Mutations in a minibinder against ribosomal RNA large subunit methyltransferase H

This site on bacterial ribosomal RNA large subunit methyltransferase H posed a problem of mixed chemistry. Aromatic and aliphatic side chains lay among charged ones, across helices and loops, so a binder had to cover nonpolar surface without stripping water from polar groups and leaving them unpaired. All structures and outcomes here were computed, and none was tested at the bench.

Target sequence: MNKVTLLAVGSVKTAWAKEGCDQYLDRIDIDVIEVPASKQKDELKQKEEDSDALLKRLEKMKGEVWVLDDTGISMTSLTFAKTLEKCRDCSVPLIFVLGGAFGLTDAVRQRGDTLLRLSEMVLPHELCRVVFLEQLYRAHQIQKGTGYHH

Starting minibinder, 86 residues: GPELDPSKFSEFKSPEKAFFYVFLELRVLNELLAVAEGAGEDNSPEAKAARQERALEQLREKLDENGVPEEDQEAVLSVFSEMLDN

The two are predicted to dock like this:
């Protein structure tokens, strides 16, 4: 038994992203914590403020930190499901960290216990959240043996 | 065989709900996104646009195979197109 948290920057705004997130959140047991998105116009400053907010929130949290980043390792859906099962069986809390529109600083990457790449694709920010939730749902379906994963 | 119930489309109050009904029932979100992005392929705007059109065509084919009326197909495809443009 373990707690799984998504720590993300900001809320989703577009109608499809809201619906996509809602569909999967209704089906999986995950807490979502959103830090306020930076209002800086400069990309670097926005990335730095978003990352600092994430790091500050992580200081208050307990668990293994998995940073979602396109420089991270890839896992098959089967490997991801098995890894989540092992964490649950060992009662390891998991904190997934997702950056804002301009990504993460190296400080956040270094804080991560694992860097995970969701896919080989470079995805727009809101689509990343929808895809992450689908991947988590898929892992739960694999664990249940429902045939959702081909 | 078909995995969608075409009569469900009259119940959805938004095209986003119809879109995600399709993706949940057909389990194709990652497959179609992979077609659209083409990891490791030519990243020119023209090549990306061509891959996006292929992904939309594949979604249309799946909707056709499942007997989805044309009006409902267009609603679902419009949402996917918007998602890909983001």
């Amino acid at each position: 038994m373990n707690k799984v948290t998504l720590l993300a920057v900001g809320s989703v705004k577009t109608a499809w992203a809201k619906e996509g997130c809602d569909q999967y959140l209704d089906r999986i047991d995950i807490d979502v914590i959103e830090v306020p998105a930076s209002k800086q116009k400069d990309e670097l400053k926005q990335k730095e403020e978003d990352s600092d907010a994430l790091l500050k929130r992580l200081e208050k949290m307990k668990g293994e930190v998995w940073v979602l980043d396109d420089t991270g390792i890839s896992m098959t859906s089967l490997t991801f499901a098995k890894t989540l099962e092992k964490c649950r069986d060992c009662s390891v809390p998991l904190i997934f960290v997702l950056g804002g529109a301009f990504g993460l600083t190296d400080a956040v990457r270094q804080r991560g216990d694992t860097l995970l790449r969701l896919s080989e694709m470079v995805l727009p920010h809101e689509l990343c959240r929808v895809v992450f939730l689908e991947q988590l749902y898929r892992a739960h379906q694999i664990q249940k043996g429902t045939g959702y994963h081909h | 065989g078909p995995e969608l119930d075409p009569s469900k489309f009259s119940e959805f109050k938004s095209p986003e709900k119809a879109f995600f009904y399709v993706f949940l029932e057909l389990r194709v979100l990652n497959e179609l996104l992979a077609v659209a992005e083409g990891a490791g392929e030519d990243n020119s705007p023209e090549a990306k646009a061509a891959r996006q059109e292929r992904a939309l065509e594949q979604l249309r084919e799946k909707l056709d195979e499942n007997g989805v009326p044309e009006e409902d197909q267009e609603a679902v495809l419009s949402v996917f197109s918007e998602m890909l443009d983001n």

1. The first candidate combined F20H in binder helix 2 with M83Y in helix 5. Phe20 had rested against target Glu19, Gly20, Gln23, Tyr24 and Val130, and Met83 against target Trp16 and Leu127. The pair gave a loss in predicted affinity. The binder could no longer be placed reliably, and neither mutation could be blamed alone.

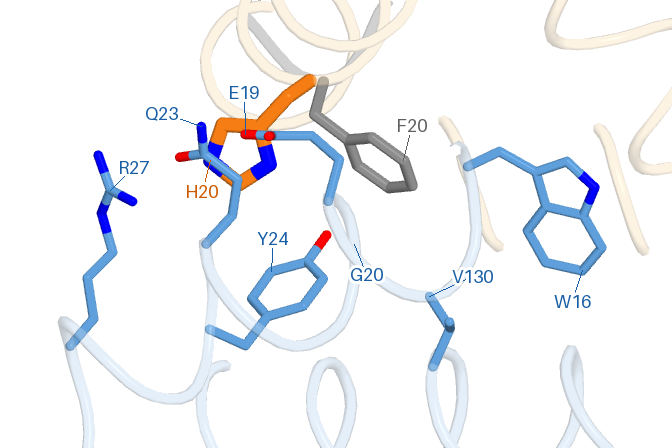
F20H overlaid on the earlier pose, with the old side chain gray, the new one orange and target residues, including Glu19, Tyr24 and Val130, blue. These views use one predicted model apiece and draw its polar contacts as dashes; only those that persist from model to model count as bonds in the text.

2. E37Y replaced a helix 3 glutamate that lay against target Met121. Following this mutation, the binder was predicted to bind far more strongly, and it became the best design so far. Tyr37 kept that contact and also reached target Leu123, Pro124 and Leu127. An aromatic ring probably suited this hydrophobic patch much better than a carboxylate did.

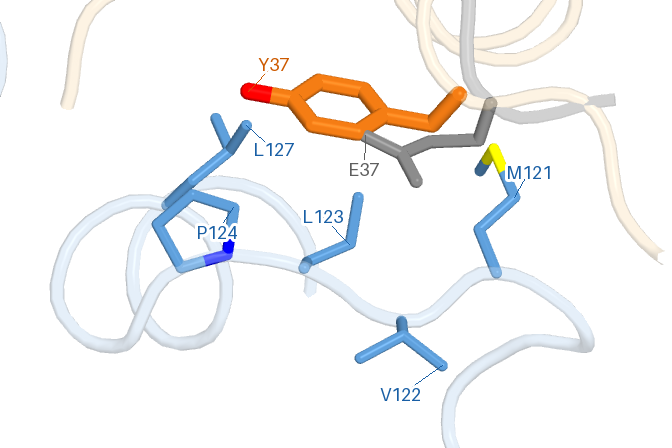
E37Y beside target Met121, Leu123, Pro124 and Leu127.

3. With Tyr37 carried forward, R27F altered the loop after helix 2, where binder Arg27 hydrogen-bonded to the backbone of target Gly147 and leaned on target Tyr148. The mutation severely impaired modelled binding. No dependable arrangement of the complex emerged, though a phenyl ring could not have supplied the hydrogen bonding of an arginine side chain.

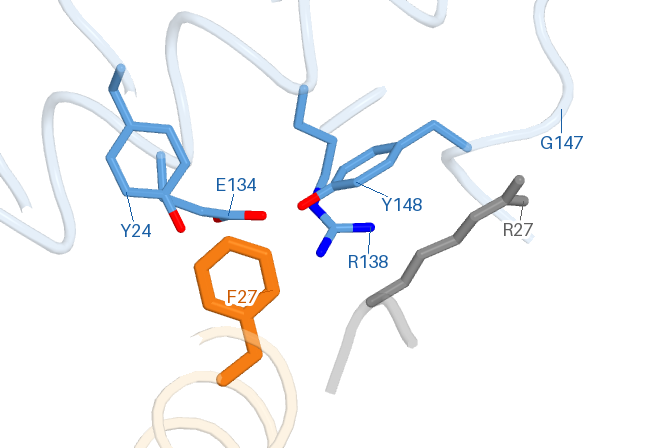
R27F overlaid on the earlier pose, near target Arg138, Gly147 and Tyr148.

4. M83Q changed the helix 5 methionine that touched target Trp16 and Leu127. The result was a large loss in predicted affinity, and the binding geometry became uncertain. Glutamine is about as long as methionine, so the likely trouble was a polar amide facing nonpolar surface.

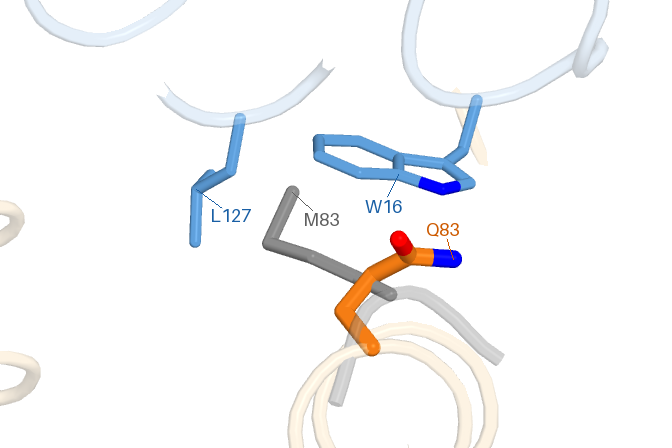
M83Q with target Trp16 and Leu127.

5. R27Y put tyrosine in place of the binder's loop arginine, the partner of target Gly147 and Tyr148. Afterwards the binder was expected to bind far more weakly than the best design so far. Its position on the target was unresolved, and a hydroxyl apparently did not make a ring acceptable here.

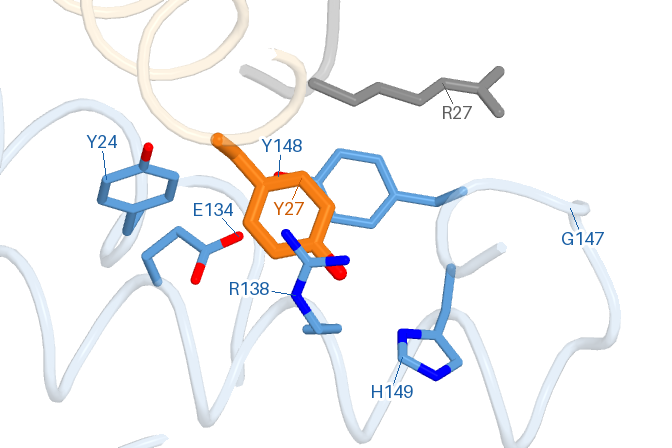
R27Y overlaid on the earlier pose, near target Arg138, Gly147, Tyr148 and His149.

6. F20G removed the helix 2 ring that covered target Glu19, Gly20, Gln23, Tyr24 and Val130. Introducing it impaired predicted binding. The new glycine only grazed target Gln23, and binder Leu24 lost its own contact with that residue. Lost packing was the simplest explanation, although glycine also tends to destabilize helices.

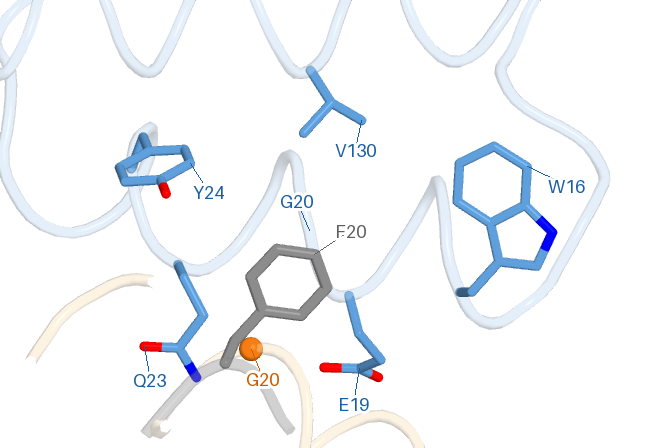
F20G facing target Glu19, Gly20, Gln23, Tyr24 and Val130.

7. K17N shortened a helix 2 lysine that lay along target Glu19 and formed a salt bridge with it. Computed affinity fell sharply. Asn17 still hydrogen-bonded to that glutamate, which suggested that a short, neutral donor could not replace lysine's charge and reach.

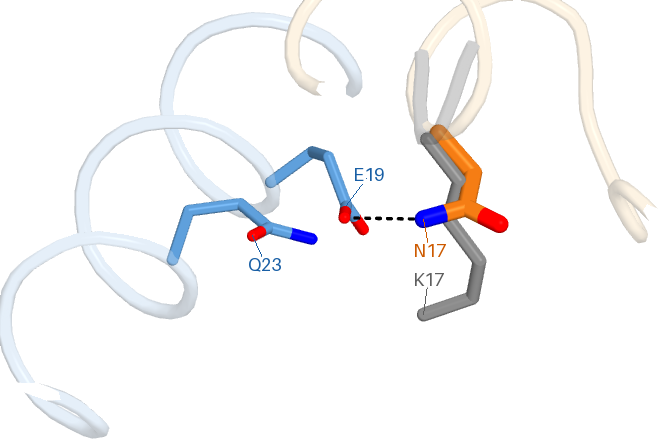
K17N with target Glu19 and Gln23.

8. R27G deleted the binder loop side chain that reached target Gly147 and Tyr148. Following the mutation, the binder was predicted to bind much more strongly, making this the best design so far. The Gly27 backbone hydrogen-bonded to target Arg138. Binder Asn30 switched its hydrogen bond from target Glu134 to the same arginine, and binder Leu29 lost contact with Glu134. Glycine's small size or conformational freedom may have let the loop settle against Arg138.

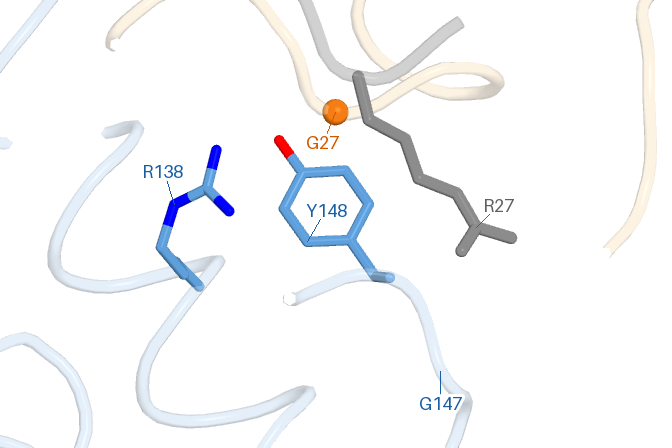
R27G beside target Arg138, Gly147 and Tyr148.

9. In the design carrying Tyr37 and Gly27, G27I placed a branched side chain where the loop backbone bonded to target Arg138. This greatly impaired predicted binding and left no trustworthy placement. Isoleucine may have crowded the target or disfavored the backbone shape that glycine allowed.

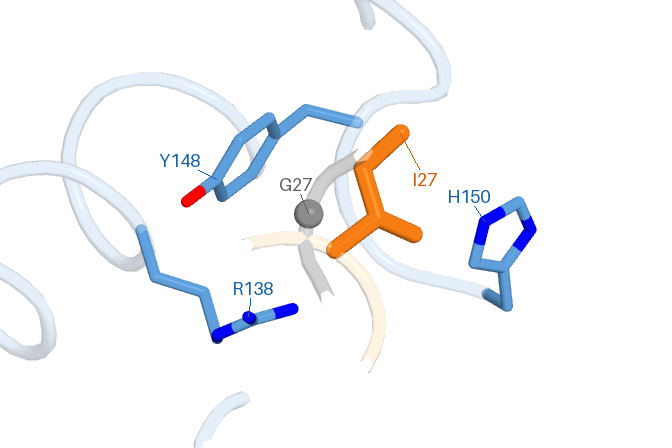
G27I overlaid on the earlier pose, near target Arg138, Tyr148 and His150.

10. N86Q lengthened the binder's last residue, which touched target Trp16. Predicted affinity was about level, and the mutation was not kept. Gln86 reached target Pro124 as well as Trp16, while binder Asn30 moved from target Arg138 back to Glu134. These shifts seemed to offer no net benefit.

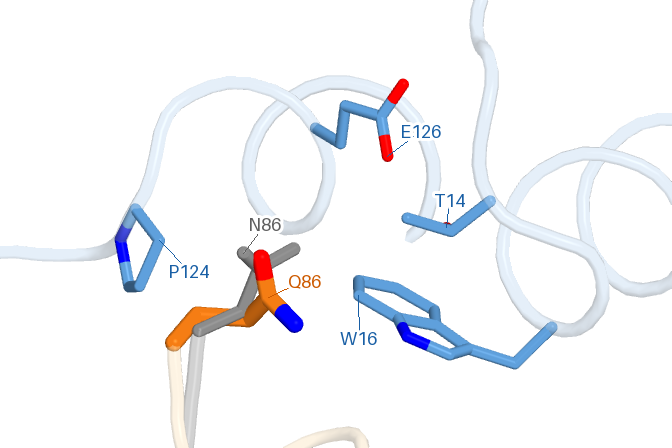
N86Q near target Trp16 and Pro124.

11. N30Q extended the helix 3 amide that hydrogen-bonded to target Arg138. The candidate was modelled to bind about as strongly as before, so Asn30 stayed. Gln30 bonded to target Glu134 and touched Gln135, and binder Leu29 regained Glu134. One polar partner had apparently been traded for another of similar worth.

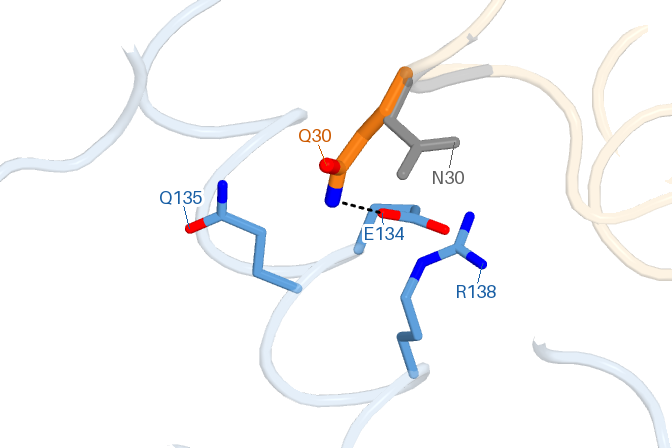
N30Q with target Glu134, Gln135 and Arg138.

12. F23S and L33I came together. In helix 2, Phe23 had only brushed target Tyr24 and Tyr148, and in helix 3, Leu33 had sat against target Met121 and Leu127. The pair improved predicted binding, and both were carried forward in the best design so far. Ser23 hydrogen-bonded to target Tyr24, and Ile33 met target Leu127 and Val131. Binder Tyr37 gained a backbone-to-backbone hydrogen bond with target Met121, while binder Leu29 and Asn30 settled against target Glu134 and Arg138, respectively. Binder Phe20 lost target Gln23, and binder Met83 lost target Leu127. The interface seemed to have reseated, but the contributions of the mutations could not be separated.

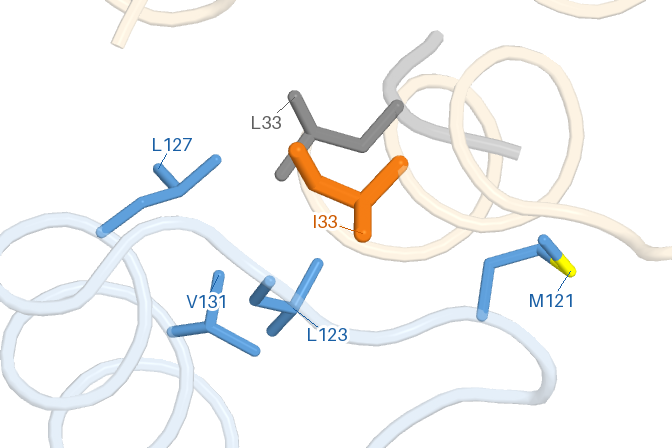
L33I among target Met121, Leu123, Leu127 and Val131.

13. N86M replaced the binder's terminal asparagine, which by now lay against target Pro124. Predicted affinity was essentially unchanged, and Asn86 was retained. Met86 made no lasting contact with the target, suggesting that the terminus contributed little.

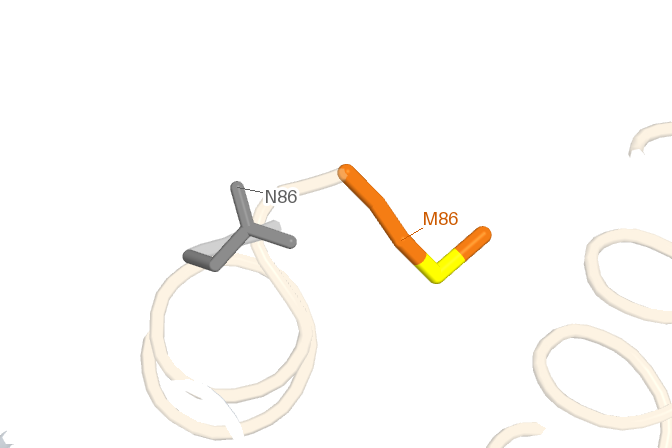
N86M, with the old binder overlaid on the new pose and no target residue near enough to draw.

14. G27W put an indole at the binder loop position whose backbone bonded to target Arg138. Following this mutation, binding was predicted to be far weaker, with no well-defined complex. As with phenylalanine, tyrosine and isoleucine, bulk close to the backbone probably fitted poorly, whereas the slender, flexible arginine had been accommodated.

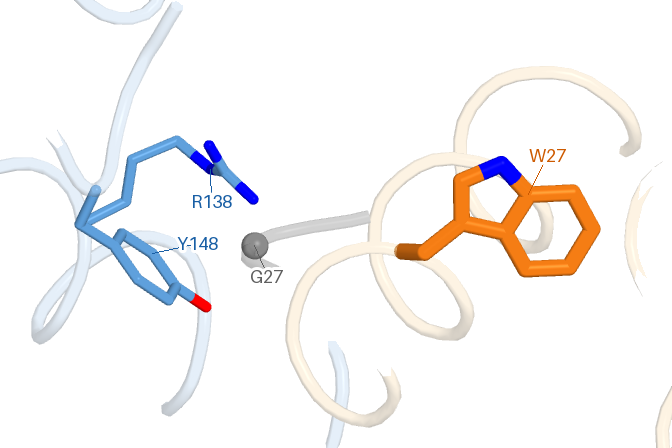
G27W overlaid on the earlier pose, near target Arg138 and Tyr148.

15. S23W replaced the helix 2 serine that hydrogen-bonded to target Tyr24. It strongly impaired computed binding. Trp23 only skimmed target Tyr24 and Tyr148, as phenylalanine had. Binder Phe20 regained target Gln23, and binder Ile33 and Ala34 met target Met121. However, Ile33 left target Val131, binder Asn30 stopped packing against target Arg138, and the backbone bond of binder Tyr37 disappeared. The large ring plausibly shifted the binder without burying itself usefully.

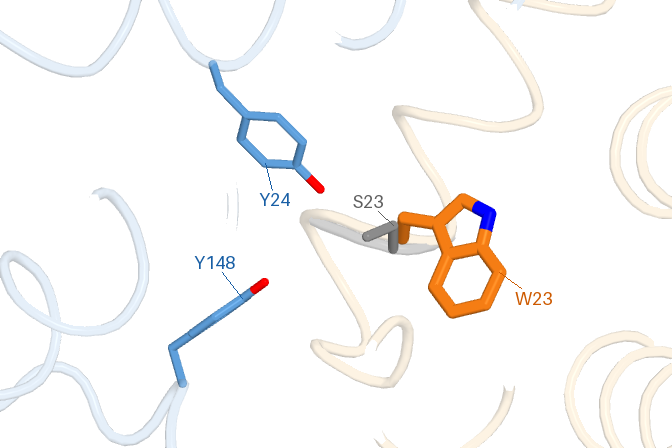
S23W beside target Tyr24 and Tyr148.

16. F20V shrank the helix 2 residue that covered target Glu19, Gly20, Tyr24 and Val130. It brought a large loss in predicted affinity. Val20 touched only target Glu19 and Gln23, and binder Lys48 lost target Met121. Like glycine, valine seemed too short to reach Tyr24 and Val130. The contacts did not explain why its penalty was larger, and the parent designs differed.

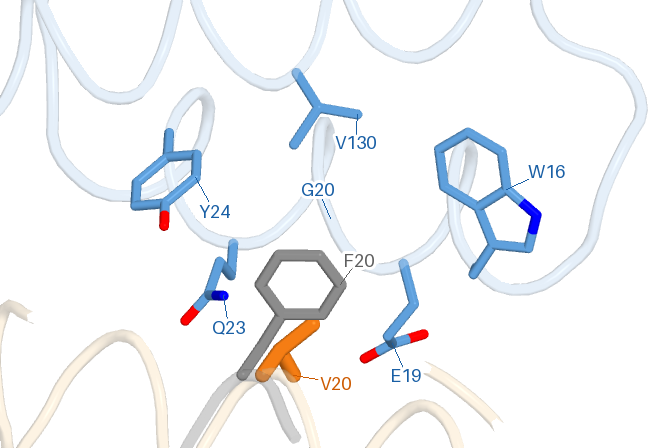
F20V facing target Glu19, Gln23, Tyr24 and Val130.

17. N30E introduced a negative charge in helix 3, where Asn30 both bonded to and rested against target Arg138. The binder was expected to bind about as strongly as before, and the mutation was not adopted. Glu30 stayed against Arg138, formed a salt bridge with it and hydrogen-bonded to target Ser77 and Gln135. The cost of desolvating a carboxylate may have cancelled those gains.

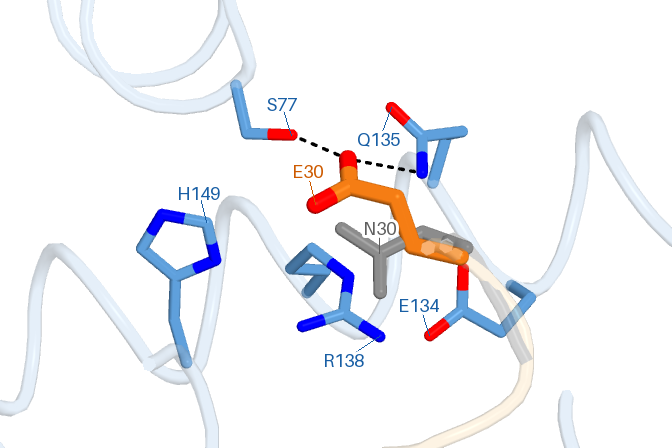
N30E with target Ser77, Gln135 and Arg138.

The best design overall was candidate 12, which carried F23S, R27G, L33I and E37Y. It ranked far above the start in predicted binding, and its interface was modelled with confidence.

Final sequence: GPELDPSKFSEFKSPEKAFFYVSLELGVLNELIAVAYGAGEDNSPEAKAARQERALEQLREKLDENGVPEEDQEAVLSVFSEMLDN

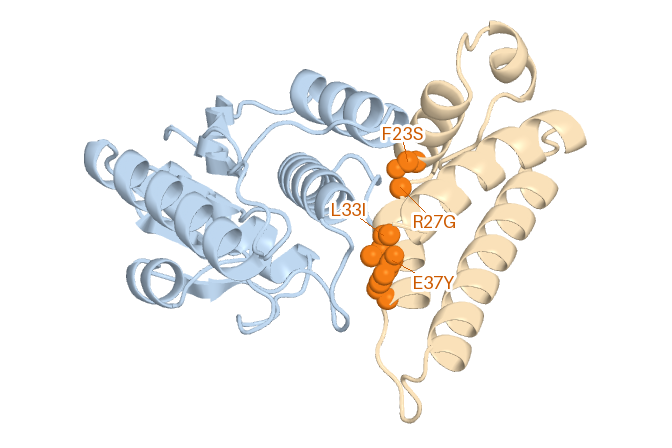
The final complex, with the target pale blue, the binder pale orange and side chains that differ from the start as orange spheres.

Against this target, the predictions favored aromatic anchors: binder Phe20 over target Gly20, Tyr24 and Val130, and binder Tyr37 on target Met121, Leu123, Pro124 and Leu127. They also favored a long, positive side chain at binder position 17 for target Glu19, a nonpolar methionine at 83 beside target Trp16, and glycine at 27, whose backbone met target Arg138. Binder Ser23 and Ile33 were favored as a pair. Binder position 30 accepted each polar residue tried, and position 86 was similarly tolerant, so added contacts alone did not raise predicted affinity. The changes to avoid in the binder, by these predictions, were rings or beta-branching at 27, tryptophan at 23, small residues at 20, and neutral amides at 17 or 83.